# Substitutions in a minibinder against Candida bS6m

The target is small ribosomal subunit protein bS6m from Candida.

Target sequence: MYYELFAIARITDPLNTAKEATKIASTVGKLILNNRGIIRDITSLGAKPLPQIISKEQERHFQGYHFIIGFDSSPNVQTQLLRTLRRDPRILRSSIMKHDLTHNLNPGTTIEQALRATK

Starting binder sequence: MSEEEKKKKKEEFKKELLEPKGDLEKELKKDGASDEEIEEIFKKALDYVKDFLEESYDNFLEYIVEAQFKGFKAVLVILNIFRKFFIEN

The two are predicted to dock like this:
């Protein structure tokens, strides 16, 4: 199953806005890899104003670091991942969408496609 | 895993990593990576195989994420080679 994680991380250091997002994405990546998953893409959308003010951990948040992780996993791993992210105080928002695989008939060739893309 | 298994996986990983190294370095330069950043990416990948410590694994993953956040797309090849040799069923 191909999934796409969208997350907004708390910004705790204005000089390094990606600090918490990097730690979160590393934890997500480790969970996916340790459960036989594949990471297809990690994309930064950067620090952005939130569409709504978010109150979390008794603080108001006006911006967050937005990022996306594309991955393959079992439905159980995806559910575990979302549950873990929803309990993390560093995450202001998270969602996972199932992605349609009809556009990618050979997902097992991702490594080969990445190597061919280097040419 | 046993010490012999670690040694065997270490040798296979180095072979698989170093075979495409020239092409990977070219793609990382196209992605905007400096020579120092490229050297550090390969160093982080090899550091884990030296000691098999969870800290070295975590440091590698954080560095790969940072590289991806900077748009260094080719680092995913290194991550997937690493997955092939060091993440068991």
């Amino acid at each position: 199953m191909y999934y796409e994680l969208f997350a907004i991380a708390r910004i705790t250091d204005p000089l390094n806005t990606a600090k918490e997002a990097t730690k979160i994405a590393s934890t997500v990546g480790k969970l996916i890899l340790n459960n036989r998953g594949i990471i297809r893409d990690i994309t930064s959308l950067g620090a952005k104003p939130l569409p709504q003010i978010i109150s979390k951990e008794q603080e108001r948040h006006f911006q967050g670091y937005h990022f996306i992780i594309g991955f393959d996993s079992s439905p159980n791993v995806q559910t575990q991942l979302l549950r873990t992210l929803r309990r993390d105080p560093r995450i202001l928002r998270s969602s996972i969408m199932k992605h349609d695989l009809t556009h990618n008939l050979n997902p097992g060739t991702t490594i080969e496609q990445a190597l061919r893309a280097t040419k | 895993m046993s010490e012999e298994e670690k040694k065997k996986k270490k040798e296979e990983f180095k072979k698989e990593l170093l075979e495409p190294k020239g092409d990977l370095e070219k793609e990382l330069k196209k992605d905007g990576a400096s020579d120092e950043e490229i050297e550090e990416i390969f160093k982080k990948a090899l550091d884990y195989v030296k000691d098999f410590l969870e800290e070295s694994y975590d440091n590698f993953l954080e560095y790969i994420v940072e590289a991806q956040f900077k748009g260094f797309k080719a680092v995913l090849v290194i991550l997937n080679i690493f997955r092939k040799f060091f993440i068991e069923n």

All structures and binding outcomes here are computed predictions, not measurements.

## Trial 1: D23I+N80T

Problem: Relative to the starting design, is D23I+N80T predicted to bind more tightly or more loosely?

Solution: Much more loosely. Binder D23, in helix 1, has no steady target contact, and N80, in helix 4, only grazes target I39. With both replaced, the binder cannot be placed reliably. These sparse contacts do not explain why, and the starting sequence remains the working design.

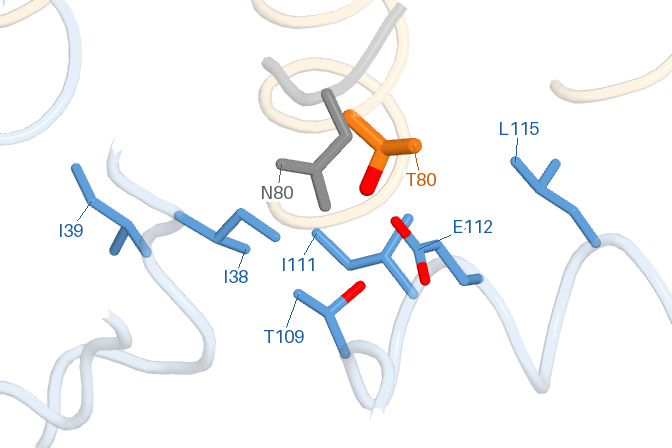
N80T near target I38 and I39, with the old side chain gray, the new one orange and target residues blue. The close-ups each come from a single predicted structure, whose polar contacts are dashed; the discussion ignores those that don't recur across predictions.

## Trial 2: L61I

Problem: Is L61I a predicted gain or loss for binding?

Solution: Seemingly a loss. In binder helix 3, L61 rests against target K30, whereas isoleucine meets target S26. The salt bridge from binder E54 to target K30 disappears, as does binder L79's packing on target I39. Branching nearer the backbone may shift how the helix sits in this design, so L61 stays.

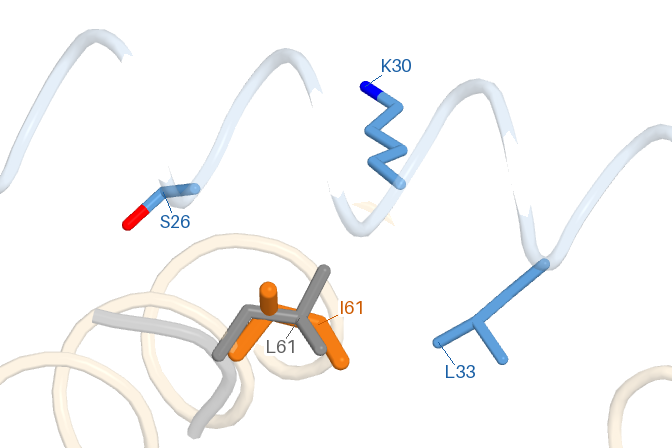
L61I beside target S26, K30 and L33.

## Trial 3: Y57F

Problem: In which direction does Y57F push predicted binding?

Solution: Nowhere; it stays about level. Binder Y57, in helix 3, packs against target K30 and hydrogen-bonds to target N34. Phenylalanine lacks the hydroxyl and keeps only the packing. Meanwhile, binder L61 gains contact with target S26, and binder Q68 hydrogen-bonds to the backbone of target I42. The hydroxyl may matter little, or these contacts may compensate. Y57 is retained.

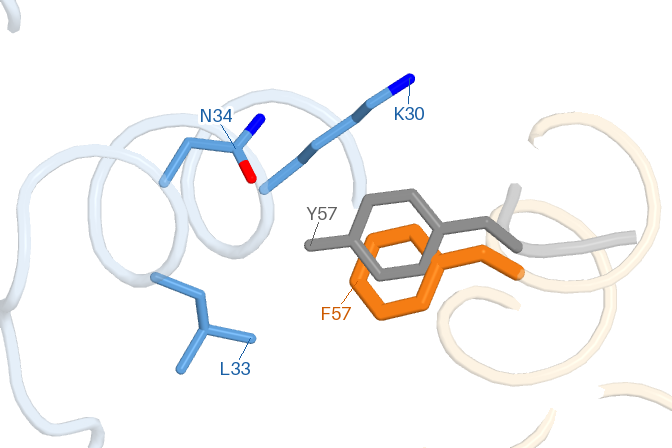
Y57F beside target K30, L33 and N34.

## Trial 4: L79F

Problem: Is L79F expected to enhance or reduce affinity?

Solution: It is expected to reduce it. In binder helix 4, L79 lies against target L33 and I39, but phenylalanine keeps only L33. Binder L61 gains contact with target L33, and binder L76 and N80 with target I39, yet binder E54 and Y57 lose their hold on the target's K30 and N34 patch. The larger ring may force the binder to settle differently. L79 stays.

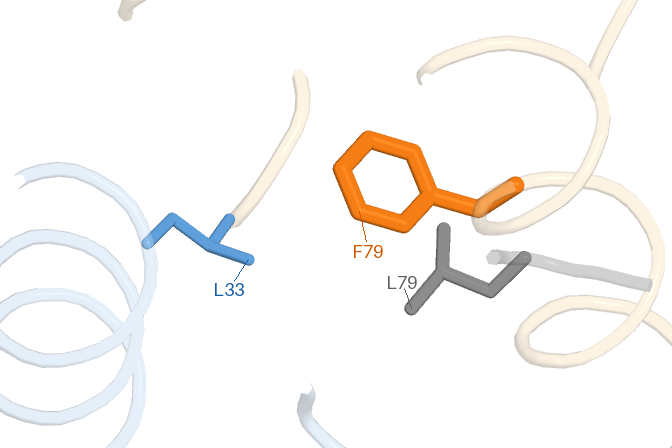
L79F beside target L33, with the old binder laid onto the new pose.

## Trial 5: F69T+I87Q

Problem: Compared with the working design, is F69T+I87Q modelled as a tighter or looser binder?

Solution: Far looser. Binder F69, in helix 3, nestles among target A21, T22, I42, T43, S44, Y65 and F67, while binder loop residue I87 touches target L33. The variant has no dependable placement and is dropped. Making two hydrophobic contact residues polar is a plausible cause, though this trial cannot separate their effects.

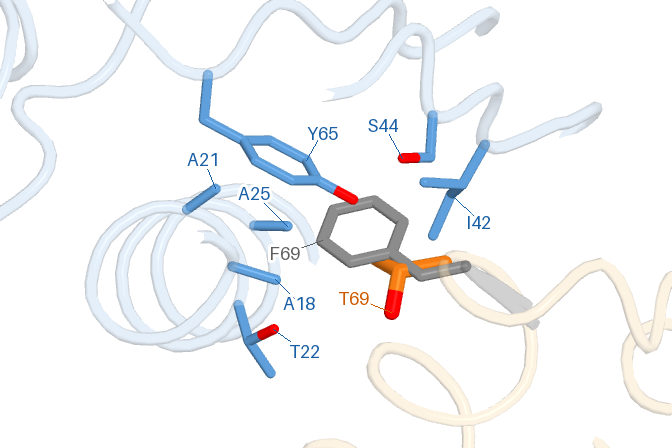
F69T among target A21, T22, I42, S44 and Y65.

## Trial 6: Q68M

Problem: Would you call Q68M a gain or a loss for predicted binding?

Solution: Seemingly a large gain. In binder helix 3, Q68 packs against target I42, and methionine extends that packing to target D41. Its flexible, nonpolar side chain probably fits along this strand without the cost of stripping water from an amide. The gain comes even though binder R83 loses a hydrogen bond to the backbone of target R36. Q68M enters the working design.

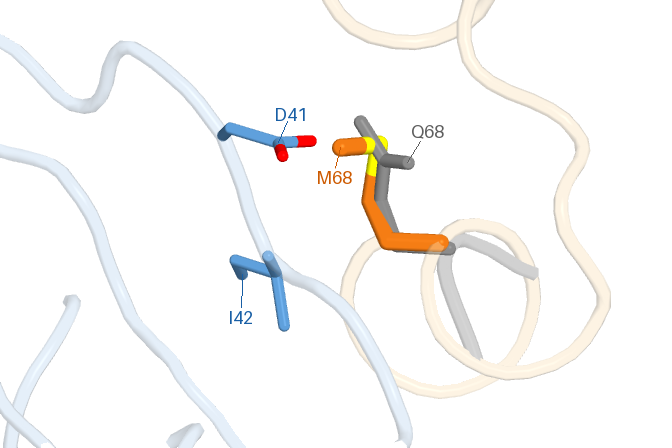
Q68M beside target D41 and I42.

## Trial 7: K50E

Problem: Which way does K50E move computed binding?

Solution: Neither way, to any clear degree. Position 50, in binder helix 2, makes no lasting target contact as either lysine or glutamate, which probably explains why reversing its charge is tolerated. The working design keeps K50.

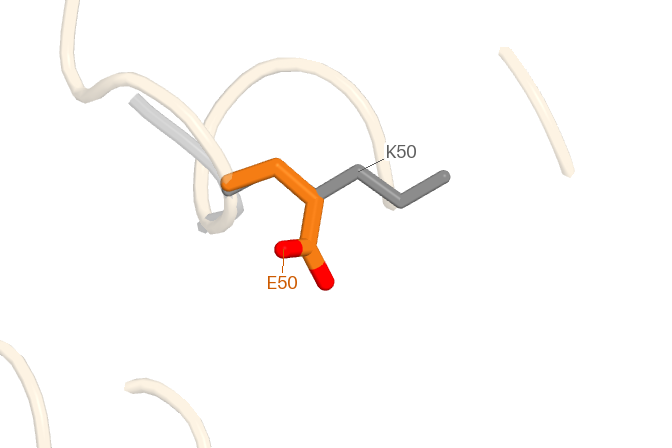
K50E, with no target residue close enough to be drawn.

## Trial 8: F69V

Problem: Is F69V expected to be affinity-enhancing or affinity-reducing?

Solution: Expected to be strongly reducing. Binder F69 spans target A21 and T22 on a helix and I42, S44, Y65 and F67 on strands. Valine only brushes this pocket, apparently too short to fill it. Binder E54 also loses its salt bridge to target K30, and binder E62 its packing on target T22. F69 stays.

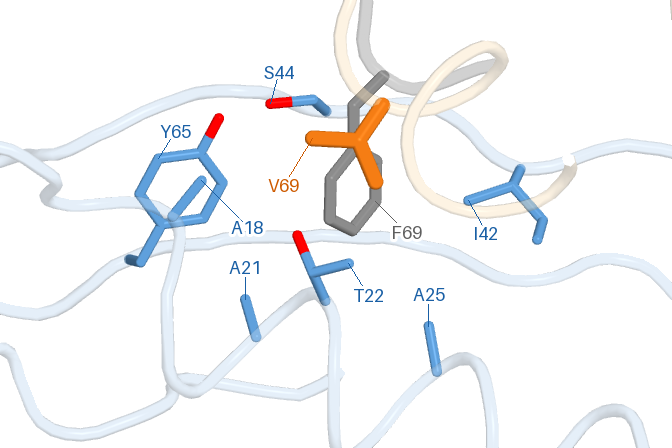
F69V among target A18, T22, I42, S44 and Y65.

## Trial 9: M68Y+F69L

Problem: Is M68Y+F69L predicted to bind more tightly or more loosely than the working design?

Solution: Much more loosely. Binder Y68 still meets target I42 but trades methionine's packing on target D41 for a hydrogen bond. Binder L69 keeps target T22, I42 and S44 while losing A21, Y65 and F67. Binder K73 also loses its bonds to target D41 and the I42 backbone. An underfilled pocket and a crowded strand could both contribute, and neither substitution is kept.

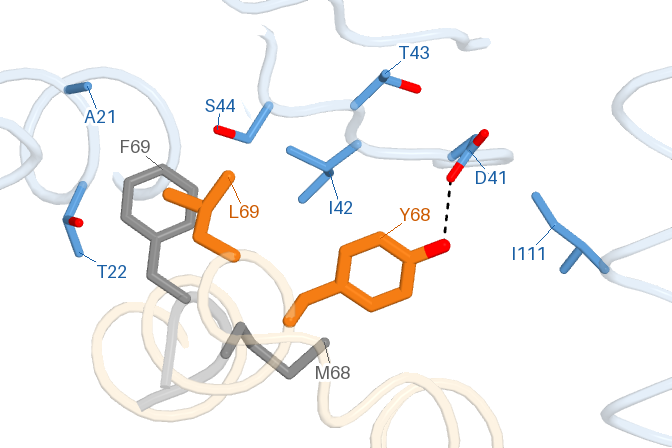
M68Y+F69L near target T22, D41, I42 and S44.

## Trial 10: Y57L+M68Q

Problem: Does Y57L+M68Q bring a gain or a loss in modelled binding?

Solution: Seemingly a large loss. Binder L57 still lies against target K30 but cannot hydrogen-bond to target N34. Binder Q68 keeps target I42 and gives up D41. Because M68Q reverses the favorable substitution of trial 6, it probably accounts for much of the drop, while leucine's share is unknown. The pair is discarded.

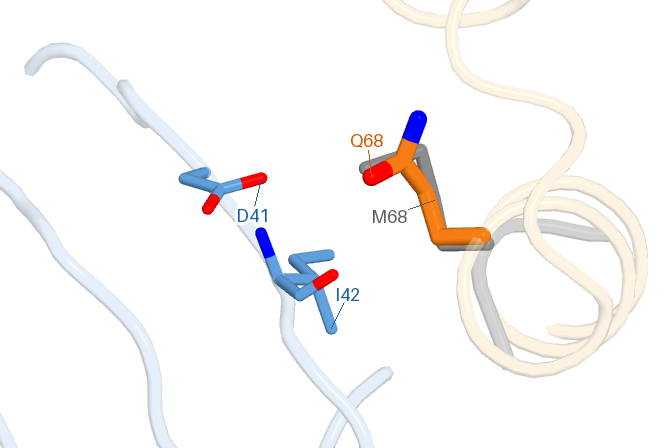
M68Q beside target D41 and I42, with the old binder laid onto the new pose.

## Trial 11: Y57N+K73N

Problem: In which direction does Y57N+K73N push predicted binding?

Solution: Sharply downward. Binder K73, in helix 4, forms a salt bridge with target D41 and hydrogen bonds with target T43 and the I42 backbone. The shorter, neutral asparagine hardly reaches D41. Binder N57 loses tyrosine's contacts with target K30 and N34, and binder E54 no longer pairs with K30. Two patches are disturbed at once, so neither substitution takes sole blame. Both are dropped.

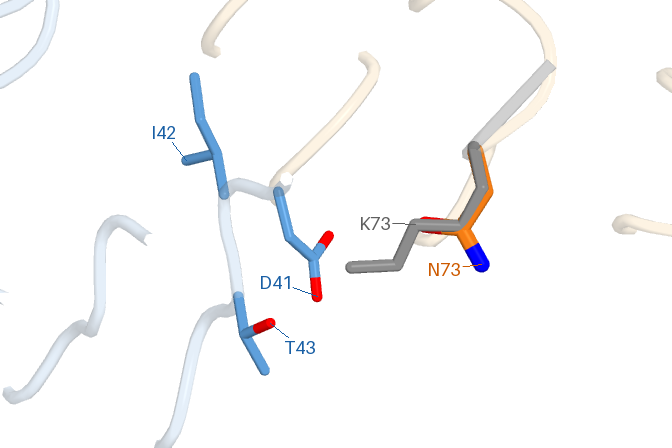
K73N beside target D41, I42 and T43.

## Trial 12: K73F

Problem: Should K73F be expected to raise or lower affinity?

Solution: It is expected to lower it greatly. Phenylalanine merely skims target D41 and I42, replacing none of lysine's polar bonds. Binder L61 and E62 gain contact with target S26, while binder E54 loses its salt bridge to target K30. This single substitution suggests that the acidic side chain and exposed backbone of the target strand favor a positive hydrogen-bond donor. K73 stays.

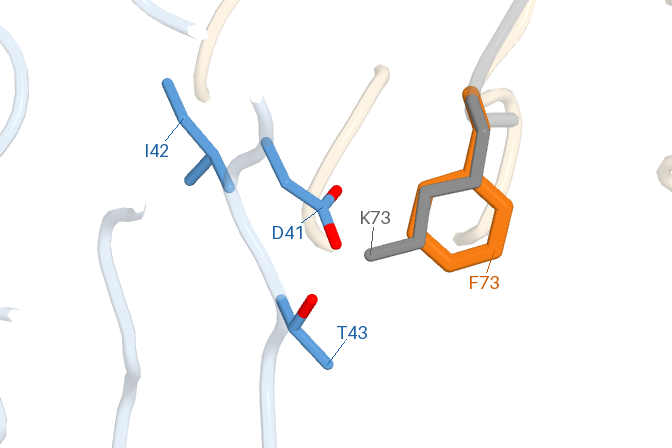
K73F beside target D41, I42 and T43, with the old binder laid onto the new pose.

## Trial 13: F69I

Problem: Relative to the working design, is F69I a tighter or looser binder in the prediction?

Solution: Far looser. Of the pocket residues that phenylalanine touches, isoleucine retains only target T22. Binder V65 picks up target I42, but binder E62 loses target T22. Hydrophobicity alone seems insufficient without the ring's reach and flat shape, and F69 is retained.

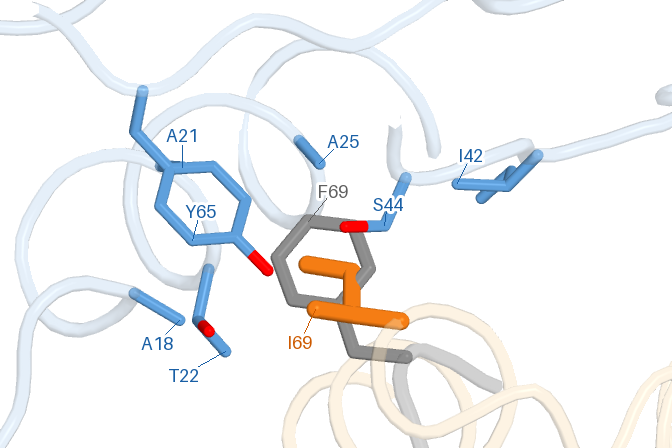
F69I among target A21, T22, I42, S44 and Y65.

## Trial 14: F69T

Problem: Is F69T by itself a computed gain or loss for binding?

Solution: Seemingly a large loss. Small, polar threonine makes only glancing contact with target T22, I42 and S44, probably leaving the ring's space unfilled. New packing by binder V65 on target I42 and binder K73 on target D41 does not make up for it. F69T is thus damaging even without I87Q, its partner in trial 5, and is discarded.

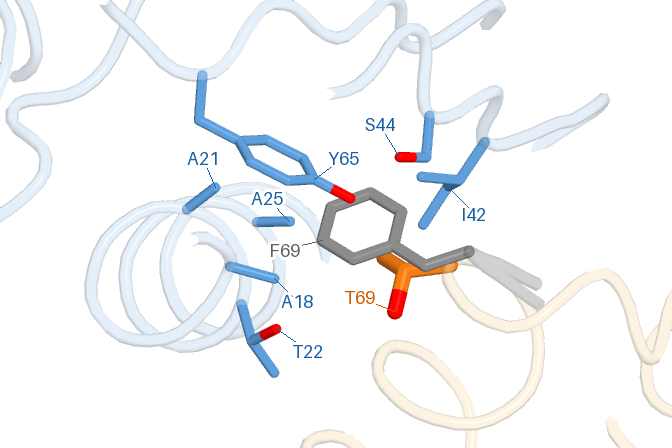
F69T near target T22, I42, S44 and Y65.

## Trial 15: E27Q+L61I

Problem: Which way does E27Q+L61I move modelled binding?

Solution: Upward. Position 27, in binder helix 1, has no steady target contact before or after. Binder L61 touches target K30 and L33 in the working design, whereas I61 touches S26 and K30, and binder E54 loses its salt bridge to target K30.

The contacts do not explain the gain. L61I alone was unfavorable in trial 2, before M68 was present, so the difference could reflect E27Q, the methionine background or both. E27Q and L61I join Q68M in the working design.

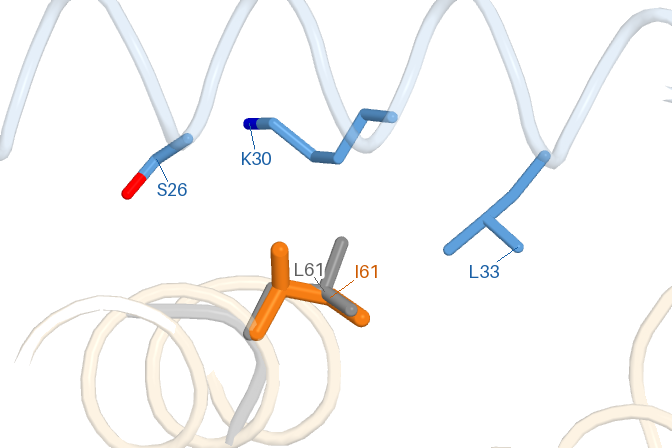
L61I beside target S26, K30 and L33, with the old binder laid onto the new pose.

## Trial 16: Y57T+M68D

Problem: Is Y57T+M68D expected to enhance or reduce affinity?

Solution: It is expected to reduce it sharply. Binder Y57 engages target K30 and N34, and binder M68 covers target D41 and I42, but the variant yields no trustworthy arrangement. Threonine may be too short for its patch, and aspartate may be repelled by D41. Their effects cannot be separated, and neither is kept.

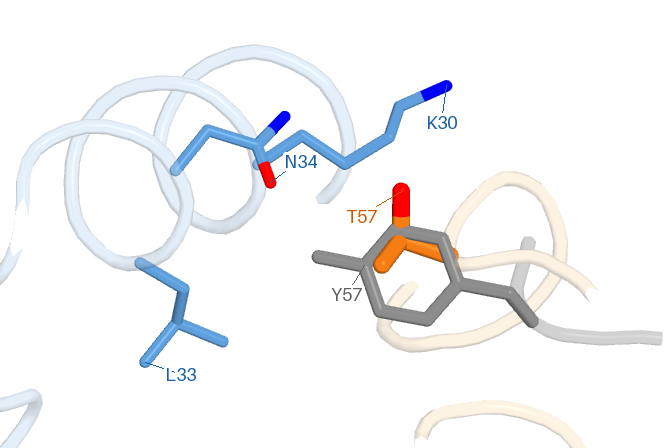
Y57T beside target K30, L33 and N34.

## Trial 17: E62Q+M68G

Problem: Is E62Q+M68G predicted to be a tighter or looser binder than the working design?

Solution: Far looser. In binder helix 3, E62 rests on target T22 and M68 on target D41 and I42. With both replaced, the binder's position becomes uncertain. Glycine removes the side chain and can destabilize a helix, making it the likelier cause, but E62Q is not tested alone. The pair is dropped.

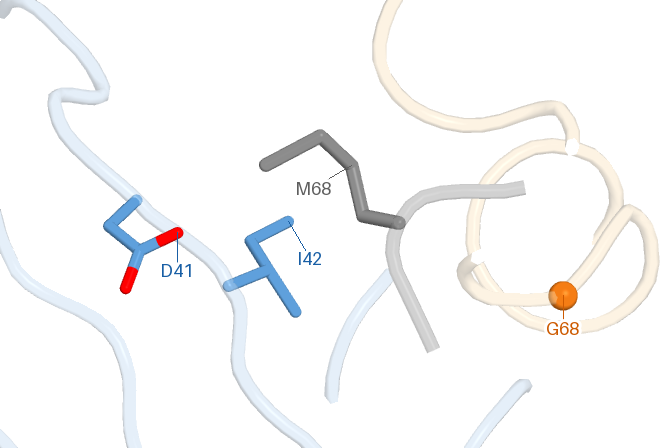
M68G beside target D41 and I42, with the variant laid onto the earlier design's pose.

## Trial 18: K73I

Problem: Would you judge K73I a gain or a loss for predicted binding?

Solution: Seemingly a large loss. Isoleucine's side chain cannot reproduce binder K73's polar bonds to target D41, I42 and T43, and no reliable complex emerges. As with phenylalanine, losing the long, charged donor is a likely cause. K73 stays.

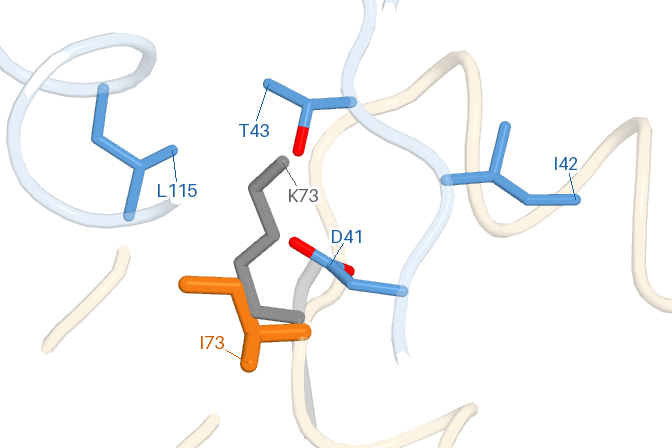
K73I near target D41, I42 and T43.

## The final design: E27Q+L61I+Q68M

The best design overall has a confidently modelled interface and is predicted to bind far better than the starting design.

Final sequence: MSEEEKKKKKEEFKKELLEPKGDLEKQLKKDGASDEEIEEIFKKALDYVKDFLEESYDNFIEYIVEAMFKGFKAVLVILNIFRKFFIEN

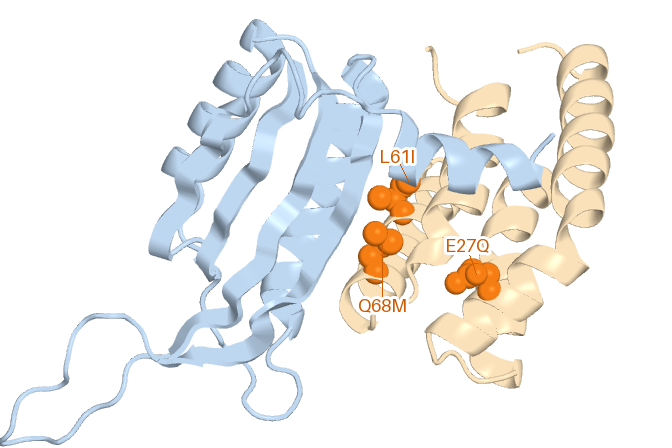
The final complex, with the target pale blue, the binder pale orange and the side chains of E27Q+L61I+Q68M as orange spheres.

## What this target wants from a binder

The predictions favor three binder side chains gathered around the target strand from D41 to S44. Phenylalanine at 69 fills the pocket between the target's helix and strands. Methionine at 68 lays a flexible, nonpolar chain over target D41 and I42. Lysine at 73 supplies a positive charge for target D41 and hydrogen bonds for T43 and the I42 backbone.

Along the target helix, tyrosine and phenylalanine serve about equally at binder position 57, against target K30. Near target L33 and I39, the predictions prefer leucine to phenylalanine at binder position 79. Isoleucine at 61 is favored only in the company of Q27 and M68, while position 50 tolerates either charge.

The predictions argue against small or aliphatic replacements for binder F69 and uncharged replacements for K73. They also disfavor glutamine at 68, and suggest caution with tyrosine, aspartate or glycine there, although those three appear only alongside another substitution.